# Antibody Fv against an HTH iclR-type domain

The target was an HTH iclR-type domain-containing protein from Streptosporangiaceae.

Target sequence: MSQMSHETFDLSPDQAAVFQAVSQLESSADGPGHLPQIAREAGVGPERARQVLDELTRELGLVIAMDDPRNPDEGPFYRVQSLR

Starting Fv, numbered sequentially along each chain: VH: EVQLQESGPSLVKPSQTLSLTCSVTGDLVSHGISSWIRKFPGNKLEYMGYIMYNGNTSYHPSLKSRISITRDTSKNQYYLQLNSVTTEDTATYYCARMDLEYWGQGTSVTVSS VL: DIVLTQSPATLSVTPGDSVSLSCRASQSVSDELHWYQQKSHESPRLLIKYAAYSASGIPSRFSGSGSGTDFTLSINSVETEDFGMYFCQQTDSWPTTFGGGTKLEIK

Predicted structure:
């Protein structure tokens, strides 16, 4: 198991997996991910990924949901909050 | 609807501690990120620091030796303490949350003898 | 610290004019640049986040553009309620910093 930052260490296993997926997709050539891509990258079911994204966004403030008018059927895309 | 309101003294003497309260309704202080910002005479804004959902704080490097941000989740409030104030700390102080989407109305603080 | 330089310091216009406000960063801030409006005796109001995304409830006459070091806030057909101060903020590097502001005033 790799050493993680203090932020990652404070997360549940599912929260850590989803947070990492958001971060990886944001840096990818295709840009930030929507729920289906994040769920697939994190290795969790879509309903669980949605619940975890709500936690990371609303309760923790570690992820930001942004509207995507070009892909309304996929819901928002997600970025990591820039905390320093 | 999320509402924030600053409260505290409007006049503080040099070398004393400035203490301010942000009262929050419509959202939980235990969630997300809670910030303090100030605006100096001359319209210069400074982001002073924040407290996160887990209680972790980060402070502007120039204030780190004398600032403290704390919270009381049972009262749904968070607080600013700024020690050893000088006239340079005269400013309007704002609390803000949700990536500065929600702001209080601001409270004017003068540091003077 | 990243310095944000806003220009012009003051912009005098007639209602109905279209204007552009500049914010330049001392180093790249990617797209992590946000715009705020502050009218007299009011708190700041978030207008644009991440260079180009309107905050909730912001009139469509406000738009943002740019990336890296050069950013622009555009106001298409200025209305009387738009007069006031405008600030940019970067969140790419800690500490997060604000520009010095542009005052939009009636000519």
């Amino acid at each position: 198991m790799s050493q993680m930052s203090h932020e990652t260490f404070d997360l549940s296993p599912d929260q850590a997996a989803v947070f990492q997926a958001v971060s990886q997709l944001e840096s990818s050539a295709d840009g930030p991910g929507h729920l289906p891509q994040i769920a697939r990258e994190a290795g969790v079911g879509p309903e669980r990924a949605r619940q975890v994204l709500d936690e990371l966004t609303r309760e923790l403030g570690l992820v930001i949901a942004m509207d995507d008018p070009r892909n309304p059927d996929e819901g928002p895309f997600y970025r990591v909050q820039s905390l320093r | 609807e999320v509402q924030l309101q600053e409260s505290g003294p409007s006049l503080v003497k040099p070398s004393q501690t400035l203490s301010l309260t942000c009262s929050v309704t419509g959202d939980l202080v235990s969630h997300g990120i809670s910030s303090w910002i100030r605006k100096f005479p001359g319209n210069k804004l400074e982001y002073m620091g924040y407290i996160m959902y887990n209680g972790n704080t980060s402070y502007h490097p120039s204030l780190k030796s004398r600032i403290s941000i704390t919270r009381d989740t049972s009262k749904n409030q968070y607080y600013l303490q700024l020690n050893s104030v000088t006239t340079e700390d005269t400013a309007t102080y704002y609390c803000a949350r949700m990536d500065l989407e929600y702001w209080g109305q601001g409270t004017s603080v003068t540091v003077s003898s | 610290d990243i310095v944000l330089t806003q220009s012009p310091a003051t912009l005098s216009v007639t209602p109905g004019d279209s204007v552009s406000l500049s914010c330049r960063a001392s180093q790249s801030v990617s797209d992590e640049l946000h715009w705020y409006q502050q009218k007299s005796h009011e708190s700041p109001r978030l207008l644009i986040k991440y260079a180009a995304y309107s905050a909730s409830g912001i009139p469509s006459r406000f738009s943002g553009s740019g990336s890296g070091t050069d950013f622009t806030l555009s106001i298409n057909s200025v209305e009387t309620e738009d007069f006031g101060m405008y600030f940019c903020q970067q969140t790419d590097s800690w500490p997060t910093t604000f520009g010095g502001g542009t005052k939009l005033e009636i000519k």

Every structure and effect on binding described here was predicted by computation, not measured.

## The heavy-chain CDR2 and the light-chain loops

The first design, heavy-chain Tyr53→Asn/Asp99→Ser, was far less likely to bind than the starting Fv, by the model. Tyr53 had rested on target Leu60 and Leu62, and Asp99 had hydrogen-bonded to target Gln81. Smaller side chains may have reached neither site, but the variant could not be placed reliably.

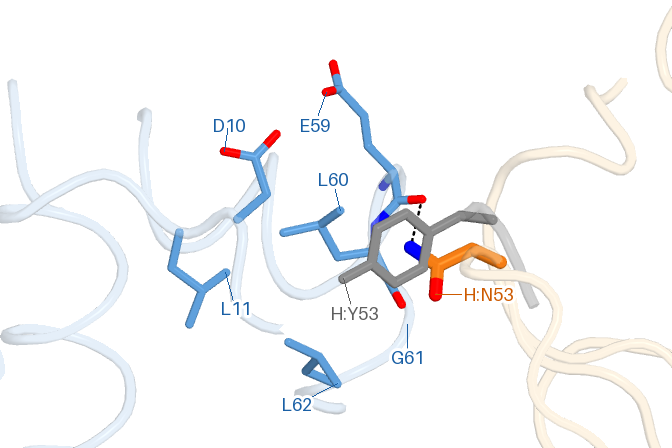
Heavy-chain Tyr53→Asn, old side chain gray and new orange, with target Leu60 and Leu62 in blue. Each close-up shows one of several predicted models, with close polar atoms joined by dashes; the discussion ignores those that don't recur across predictions.

Heavy-chain Ile33→Val with light-chain Asp31→Trp/Thr91→His also made predicted binding far less likely. No dependable structure emerged. In the starting Fv, Ile33 had lain against target Gln81 and Leu83, and Asp31 had formed a salt bridge with target Arg79, which tryptophan cannot do.

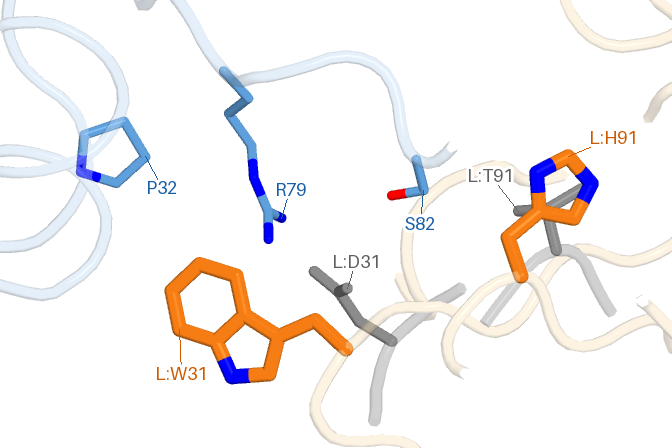
Light-chain Asp31→Trp/Thr91→His with target Pro32, Arg79 and Ser82.

The model rated heavy-chain Tyr53→Phe/Asn54→Glu plus light-chain Asp92→Gly much less likely to bind. Asp92 had made a backbone hydrogen bond to target Arg84, and Asn54 had grazed target Asp10, where a glutamate might be repelled. With the pose uncertain, the cause stayed open.

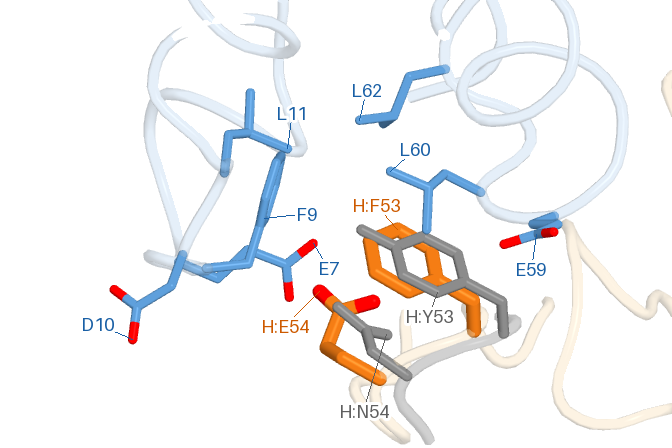
Heavy-chain Tyr53→Phe/Asn54→Glu with target Phe9, Asp10, Leu60 and Leu62.

Light-chain Asp31→Arg/Tyr53→Asp was far less likely to bind, by the model, and gave no trustworthy pose. It reversed the charge that had paired with target Arg79 and put an acid where a ring had covered target Met66 and Phe77. Either could have been costly.

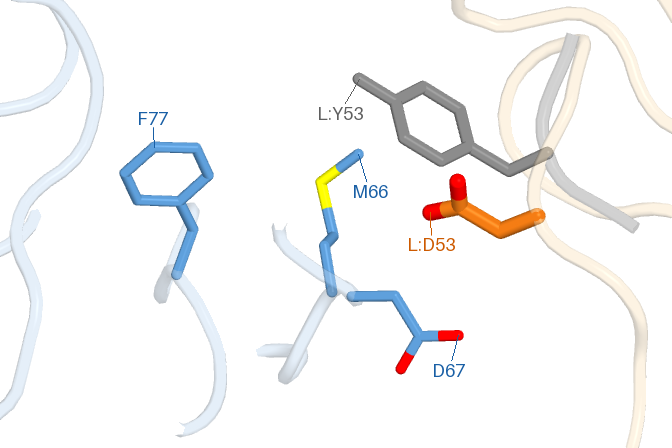
Light-chain Tyr53→Asp with target Met66, Asp67 and Phe77.

## Around the target's C-terminal residues

Light-chain Asp92→Arg/Trp94→Glu was more likely to bind, by the model, and replaced the starting Fv as the incumbent, the base for further mutations. Both old residues had touched target Arg84, whereas neither new one held a stable contact. The pose shifted: heavy-chain Ile33 left target Gln81 for Arg84, and heavy-chain Tyr47 lay against that arginine and hydrogen-bonded to its backbone. The benefit may therefore have been indirect.

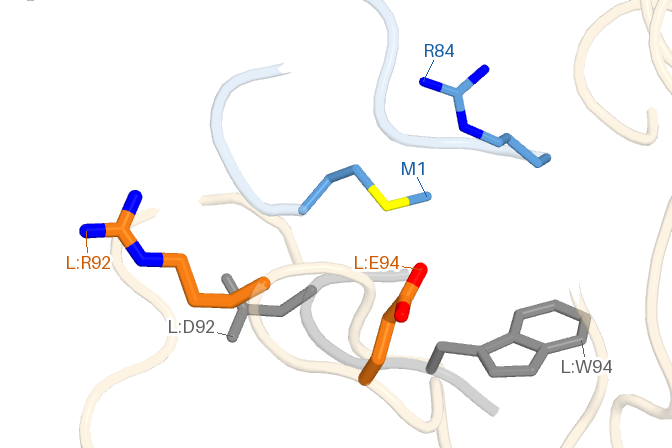
Light-chain Asp92→Arg/Trp94→Glu with target Met1 and Arg84.

Heavy-chain Glu101→Asp with light-chain Arg92→Asn/Glu94→Trp lowered the predicted likelihood of binding. The restored tryptophan only brushed target Leu83, and the other two new residues made no lasting contact. Heavy-chain Ile33 and Tyr47 lost target Arg84, suggesting that their hold on it had been useful.

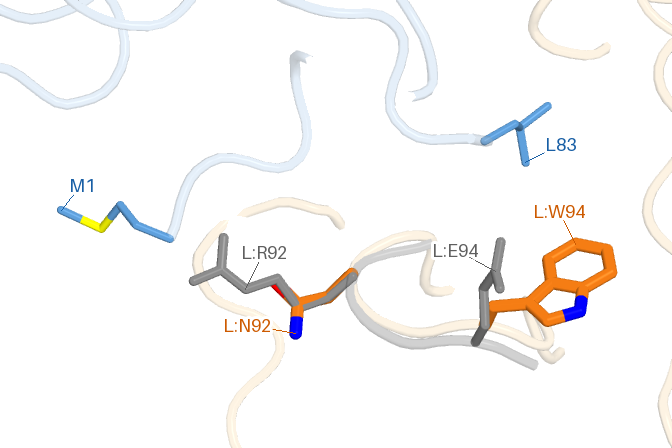
Light-chain Arg92→Asn/Glu94→Trp with target Met1 and Leu83.

Heavy-chain Tyr50→Asn with light-chain Tyr53→Phe was modelled as about as likely to bind as the incumbent, which stayed. The pose moved, and the asparagine gave up most of the tyrosine's contact with target Arg84. The phenylalanine lost target Pro69 but still covered Met66 and Phe77, so a ring alone appeared adequate there.

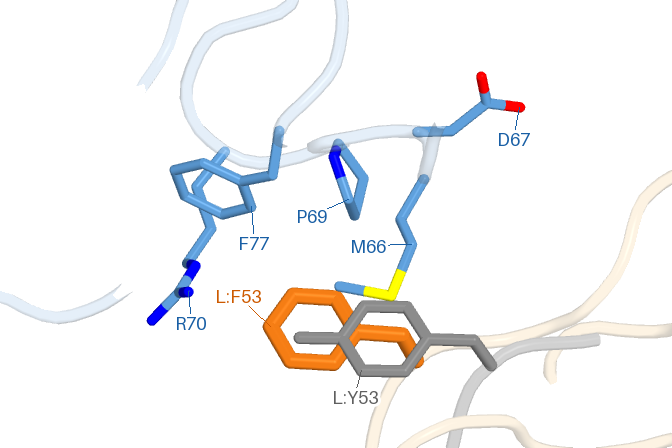
Light-chain Tyr53→Phe with target Met66, Pro69 and Phe77.

## The heavy chain at target Phe9, Glu59 and Leu60

On its own, heavy-chain Gly32→Leu made binding far less likely in the model. Its backbone hydrogen bond to target Glu59 survived, but heavy-chain Met52, Tyr53 and Asn56 lost contacts with target Thr8 and Phe9. The added bulk probably disturbed the seating of the neighboring loop.

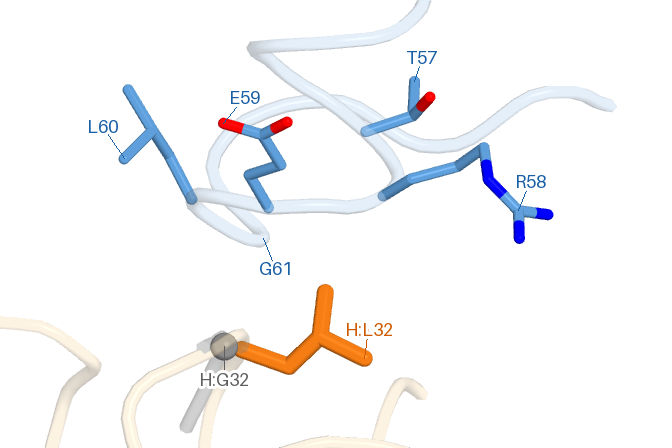
Heavy-chain Gly32→Leu with target Arg58, Glu59 and Leu60.

Heavy-chain Tyr53→Arg was also predicted to be much less likely to bind. Tyrosine had nestled against target Phe9, Leu60 and Leu62 while hydrogen-bonding to the Phe9 backbone. Arginine instead bonded to the backbone of target Arg58 and Glu59, the pose shifted, and heavy-chain Gly32 lost its hydrogen bond. A flexible cation seemed a poor substitute for a ring on this hydrophobic patch.

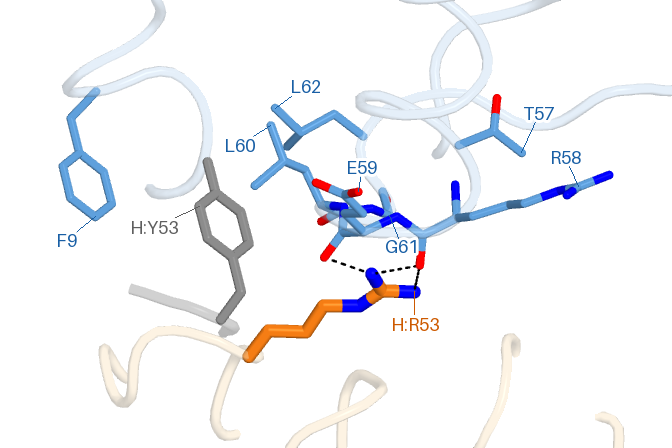
Heavy-chain Tyr53→Arg with target Phe9, Arg58, Glu59 and Leu60.

With heavy-chain Ser35→Asp/Met52→Ala and light-chain Lys49→His, the computed likelihood of binding fell sharply. Heavy-chain Asp35 and Asp99 gained salt bridges to target Arg84, and the histidine met target Met66. However, the alanine hardly reached target Phe9, and hydrogen bonds to target Asp10, Gln81 and the Arg84 backbone vanished. Those losses may have outweighed the new charge pairs.

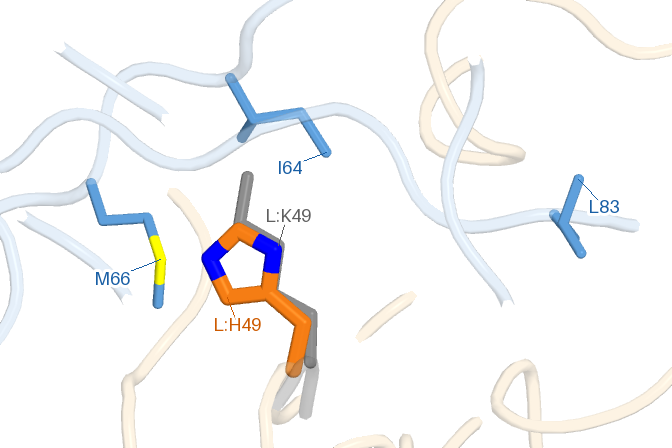
Light-chain Lys49→His with target Ile64, Met66 and Leu83.

Heavy-chain Tyr53→Trp/Asn56→Asp left the Fv far less likely to bind, by the model. Tryptophan engaged target Leu60 but not Phe9 or Leu62, perhaps because the larger ring fitted poorly. The aspartate lost asparagine's hydrogen bond to the target Thr8 backbone, and heavy-chain Asp99 let go of target Gln81.

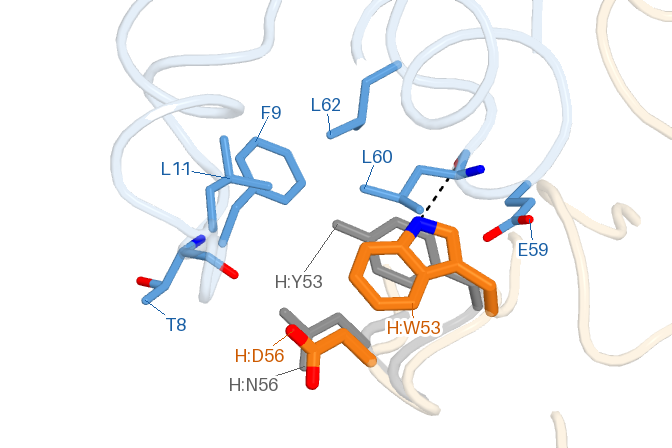
Heavy-chain Tyr53→Trp/Asn56→Asp with target Thr8, Phe9, Leu60 and Leu62.

## The target's strands and the adjoining loops

Heavy-chain Tyr50→Arg/Asp99→Asn with light-chain Tyr50→Phe was predicted to be more likely to bind and became the incumbent. The arginine hydrogen-bonded to the backbone of target Arg84, as heavy-chain Tyr47 moved to target Leu83. The asparagine lay on target Ile64 rather than Gln81. The phenylalanine shed tyrosine's hydrogen bonds yet stayed against target Ile64, Met66 and Arg79. A positive charge may suit the end of the target chain, but no mutation was tested alone.

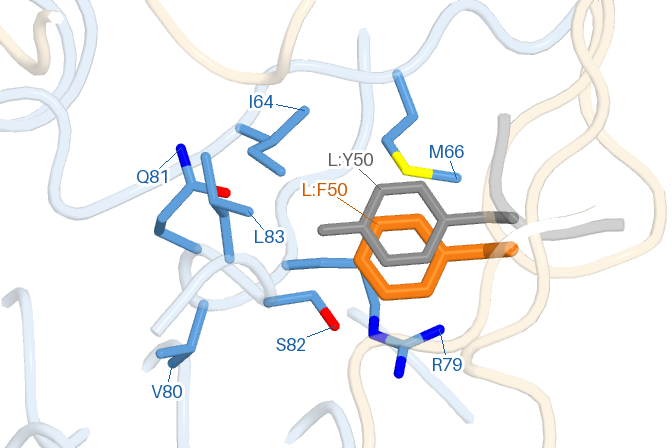
Light-chain Tyr50→Phe with target Ile64, Met66, Arg79 and Ser82.

By the model, heavy-chain Gly32→Pro/Tyr53→Phe was far less likely to bind. Proline, which has no backbone NH, lost the hydrogen bond to target Glu59, and phenylalanine kept target Phe9 and Leu60 but not Leu62. Light-chain hydrogen bonds to target Ser82 also disappeared, suggesting a wider disturbance.

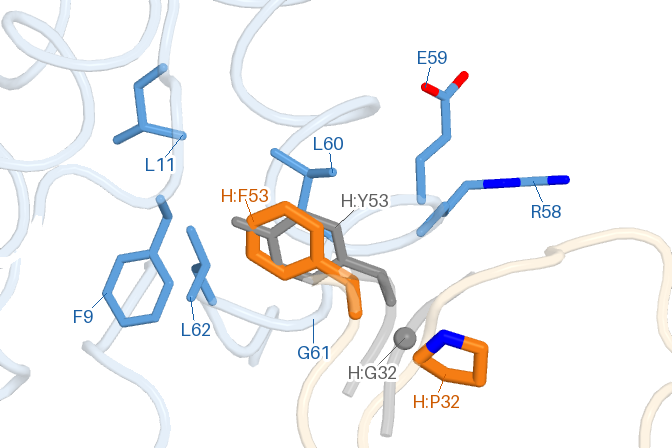
Heavy-chain Gly32→Pro/Tyr53→Phe with target Phe9, Glu59, Leu60 and Leu62.

Heavy-chain Arg50→Gln with light-chain Lys49→Leu left the predicted likelihood of binding about unchanged and was not kept. The old side chains' hydrogen bonds to the backbone of target Arg84 and Ala65 were lost. New packing, including the leucine on target Met66, may have compensated.

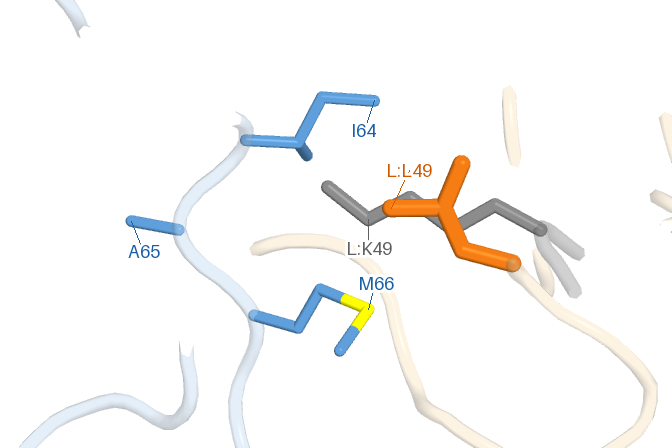
Light-chain Lys49→Leu with target Ile64, Ala65 and Met66.

## The heavy-chain CDR2 at the target's N-terminal loop

Heavy-chain Met52→Arg made binding more likely, by the model, and was carried forward. In the incumbent, methionine had only skimmed target Phe9 and Leu62. Arginine lay against target Phe9 and formed a salt bridge with Glu7, while heavy-chain Tyr53 regained its hydrogen bond to the target Phe9 backbone. A long stem with a charged tip appeared to suit these neighboring aromatic and acidic residues.

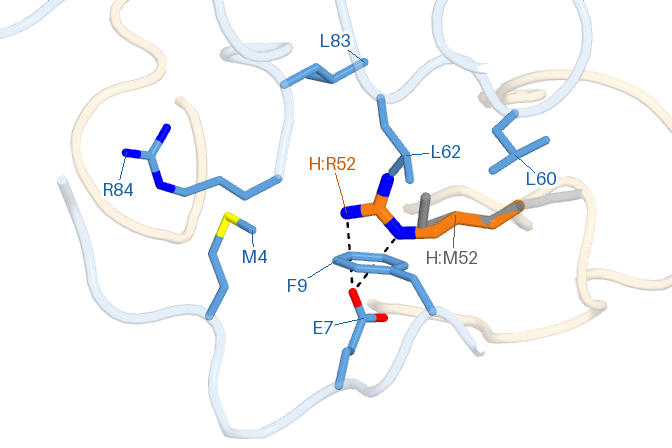
Heavy-chain Met52→Arg with target Glu7, Phe9 and Leu62.

The model judged heavy-chain Ser30→Thr/Tyr53→Leu far less likely to bind than the new incumbent and could not settle on a pose. Ser30 had scarcely touched target Glu59, so losing the tyrosine's ring and its hydrogen bond to target Phe9 was the more plausible cause.

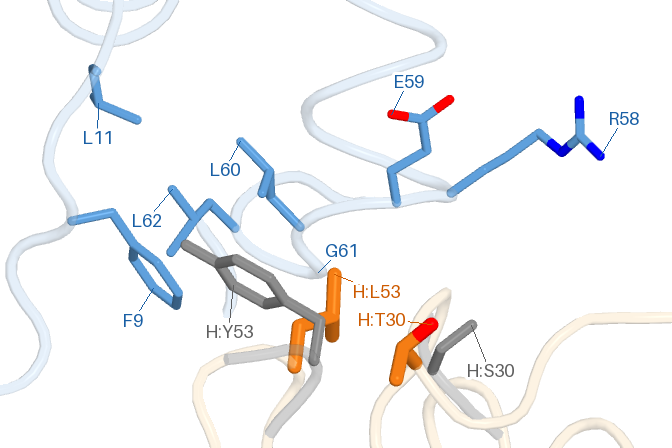
Heavy-chain Ser30→Thr/Tyr53→Leu with target Phe9, Glu59, Leu60 and Leu62.

Heavy-chain Tyr53→Ile/Asn56→Val/Leu100→Ile likewise came out much less likely to bind in the prediction. Besides Tyr53's hold on the target Phe9 patch, the old residues had supplied Leu100's packing on target Leu83 and Asn56's faint contact with target Thr8. No reliable structure showed which change mattered.

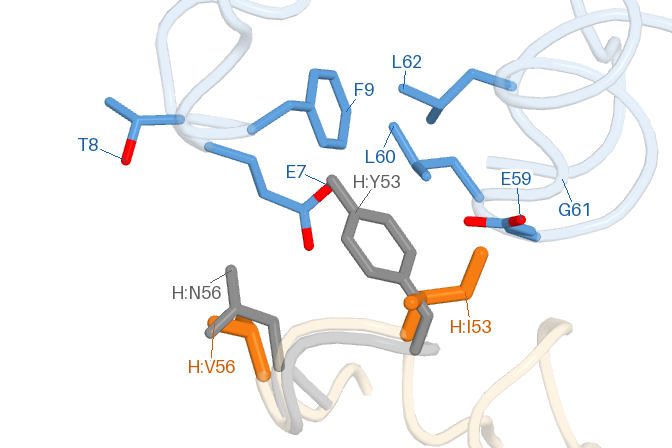
Heavy-chain Tyr53→Ile/Asn56→Val laid onto the earlier design's pose, with target Thr8, Phe9, Leu60 and Leu62.

## The whole interface

The best design was the one completed by heavy-chain Met52→Arg. It carried heavy-chain Tyr50→Arg/Met52→Arg/Asp99→Asn and light-chain Tyr50→Phe/Asp92→Arg/Trp94→Glu. By the model, it was far more likely to bind than the starting Fv, and its interface was confidently predicted.

Final Fv: VH: EVQLQESGPSLVKPSQTLSLTCSVTGDLVSHGISSWIRKFPGNKLEYMGRIRYNGNTSYHPSLKSRISITRDTSKNQYYLQLNSVTTEDTATYYCARMNLEYWGQGTSVTVSS VL: DIVLTQSPATLSVTPGDSVSLSCRASQSVSDELHWYQQKSHESPRLLIKFAAYSASGIPSRFSGSGSGTDFTLSINSVETEDFGMYFCQQTRSEPTTFGGGTKLEIK

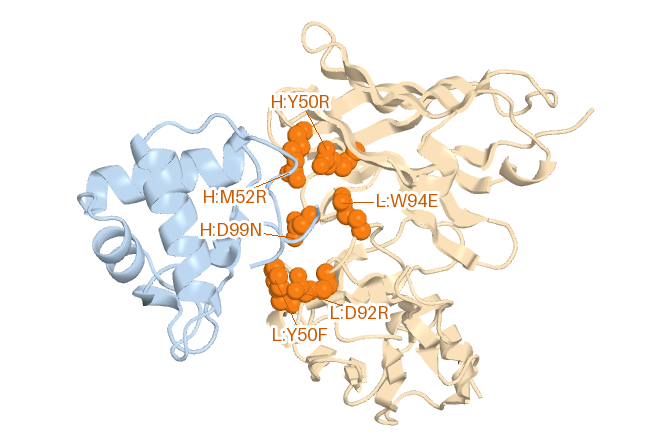
The final complex, target pale blue and Fv pale orange, with side chains that differ from the start as orange spheres.

On the heavy chain, the predictions favored Tyr53 on target Phe9, Leu60 and Leu62, Arg52 reaching target Glu7 and Phe9, and a compact Gly32 bonded to the target Glu59 backbone. Heavy-chain Tyr47 and Leu100 gave target Leu83 nonpolar neighbors. Heavy-chain Arg50 held the target Arg84 backbone, though glutamine was tolerated in one combination.

On the light chain, they favored aromatic rings at positions 50 and 53 over target Ile64, Met66 and Phe77, with hydroxyls apparently optional. Acidic light-chain Asp31 and Glu32 paired with target Arg79 and Arg84. Light-chain Arg92 and Glu94 were favored as a pair, even though Arg92 ended up near the like charge of target Arg84.

The predictions argued against bulk or proline at heavy-chain position 32, against removing the acid at light-chain position 31, and against replacing heavy-chain Tyr53. Every design with such a change was modelled as far less likely to bind, although only heavy-chain Gly32→Leu and Tyr53→Arg were tested alone.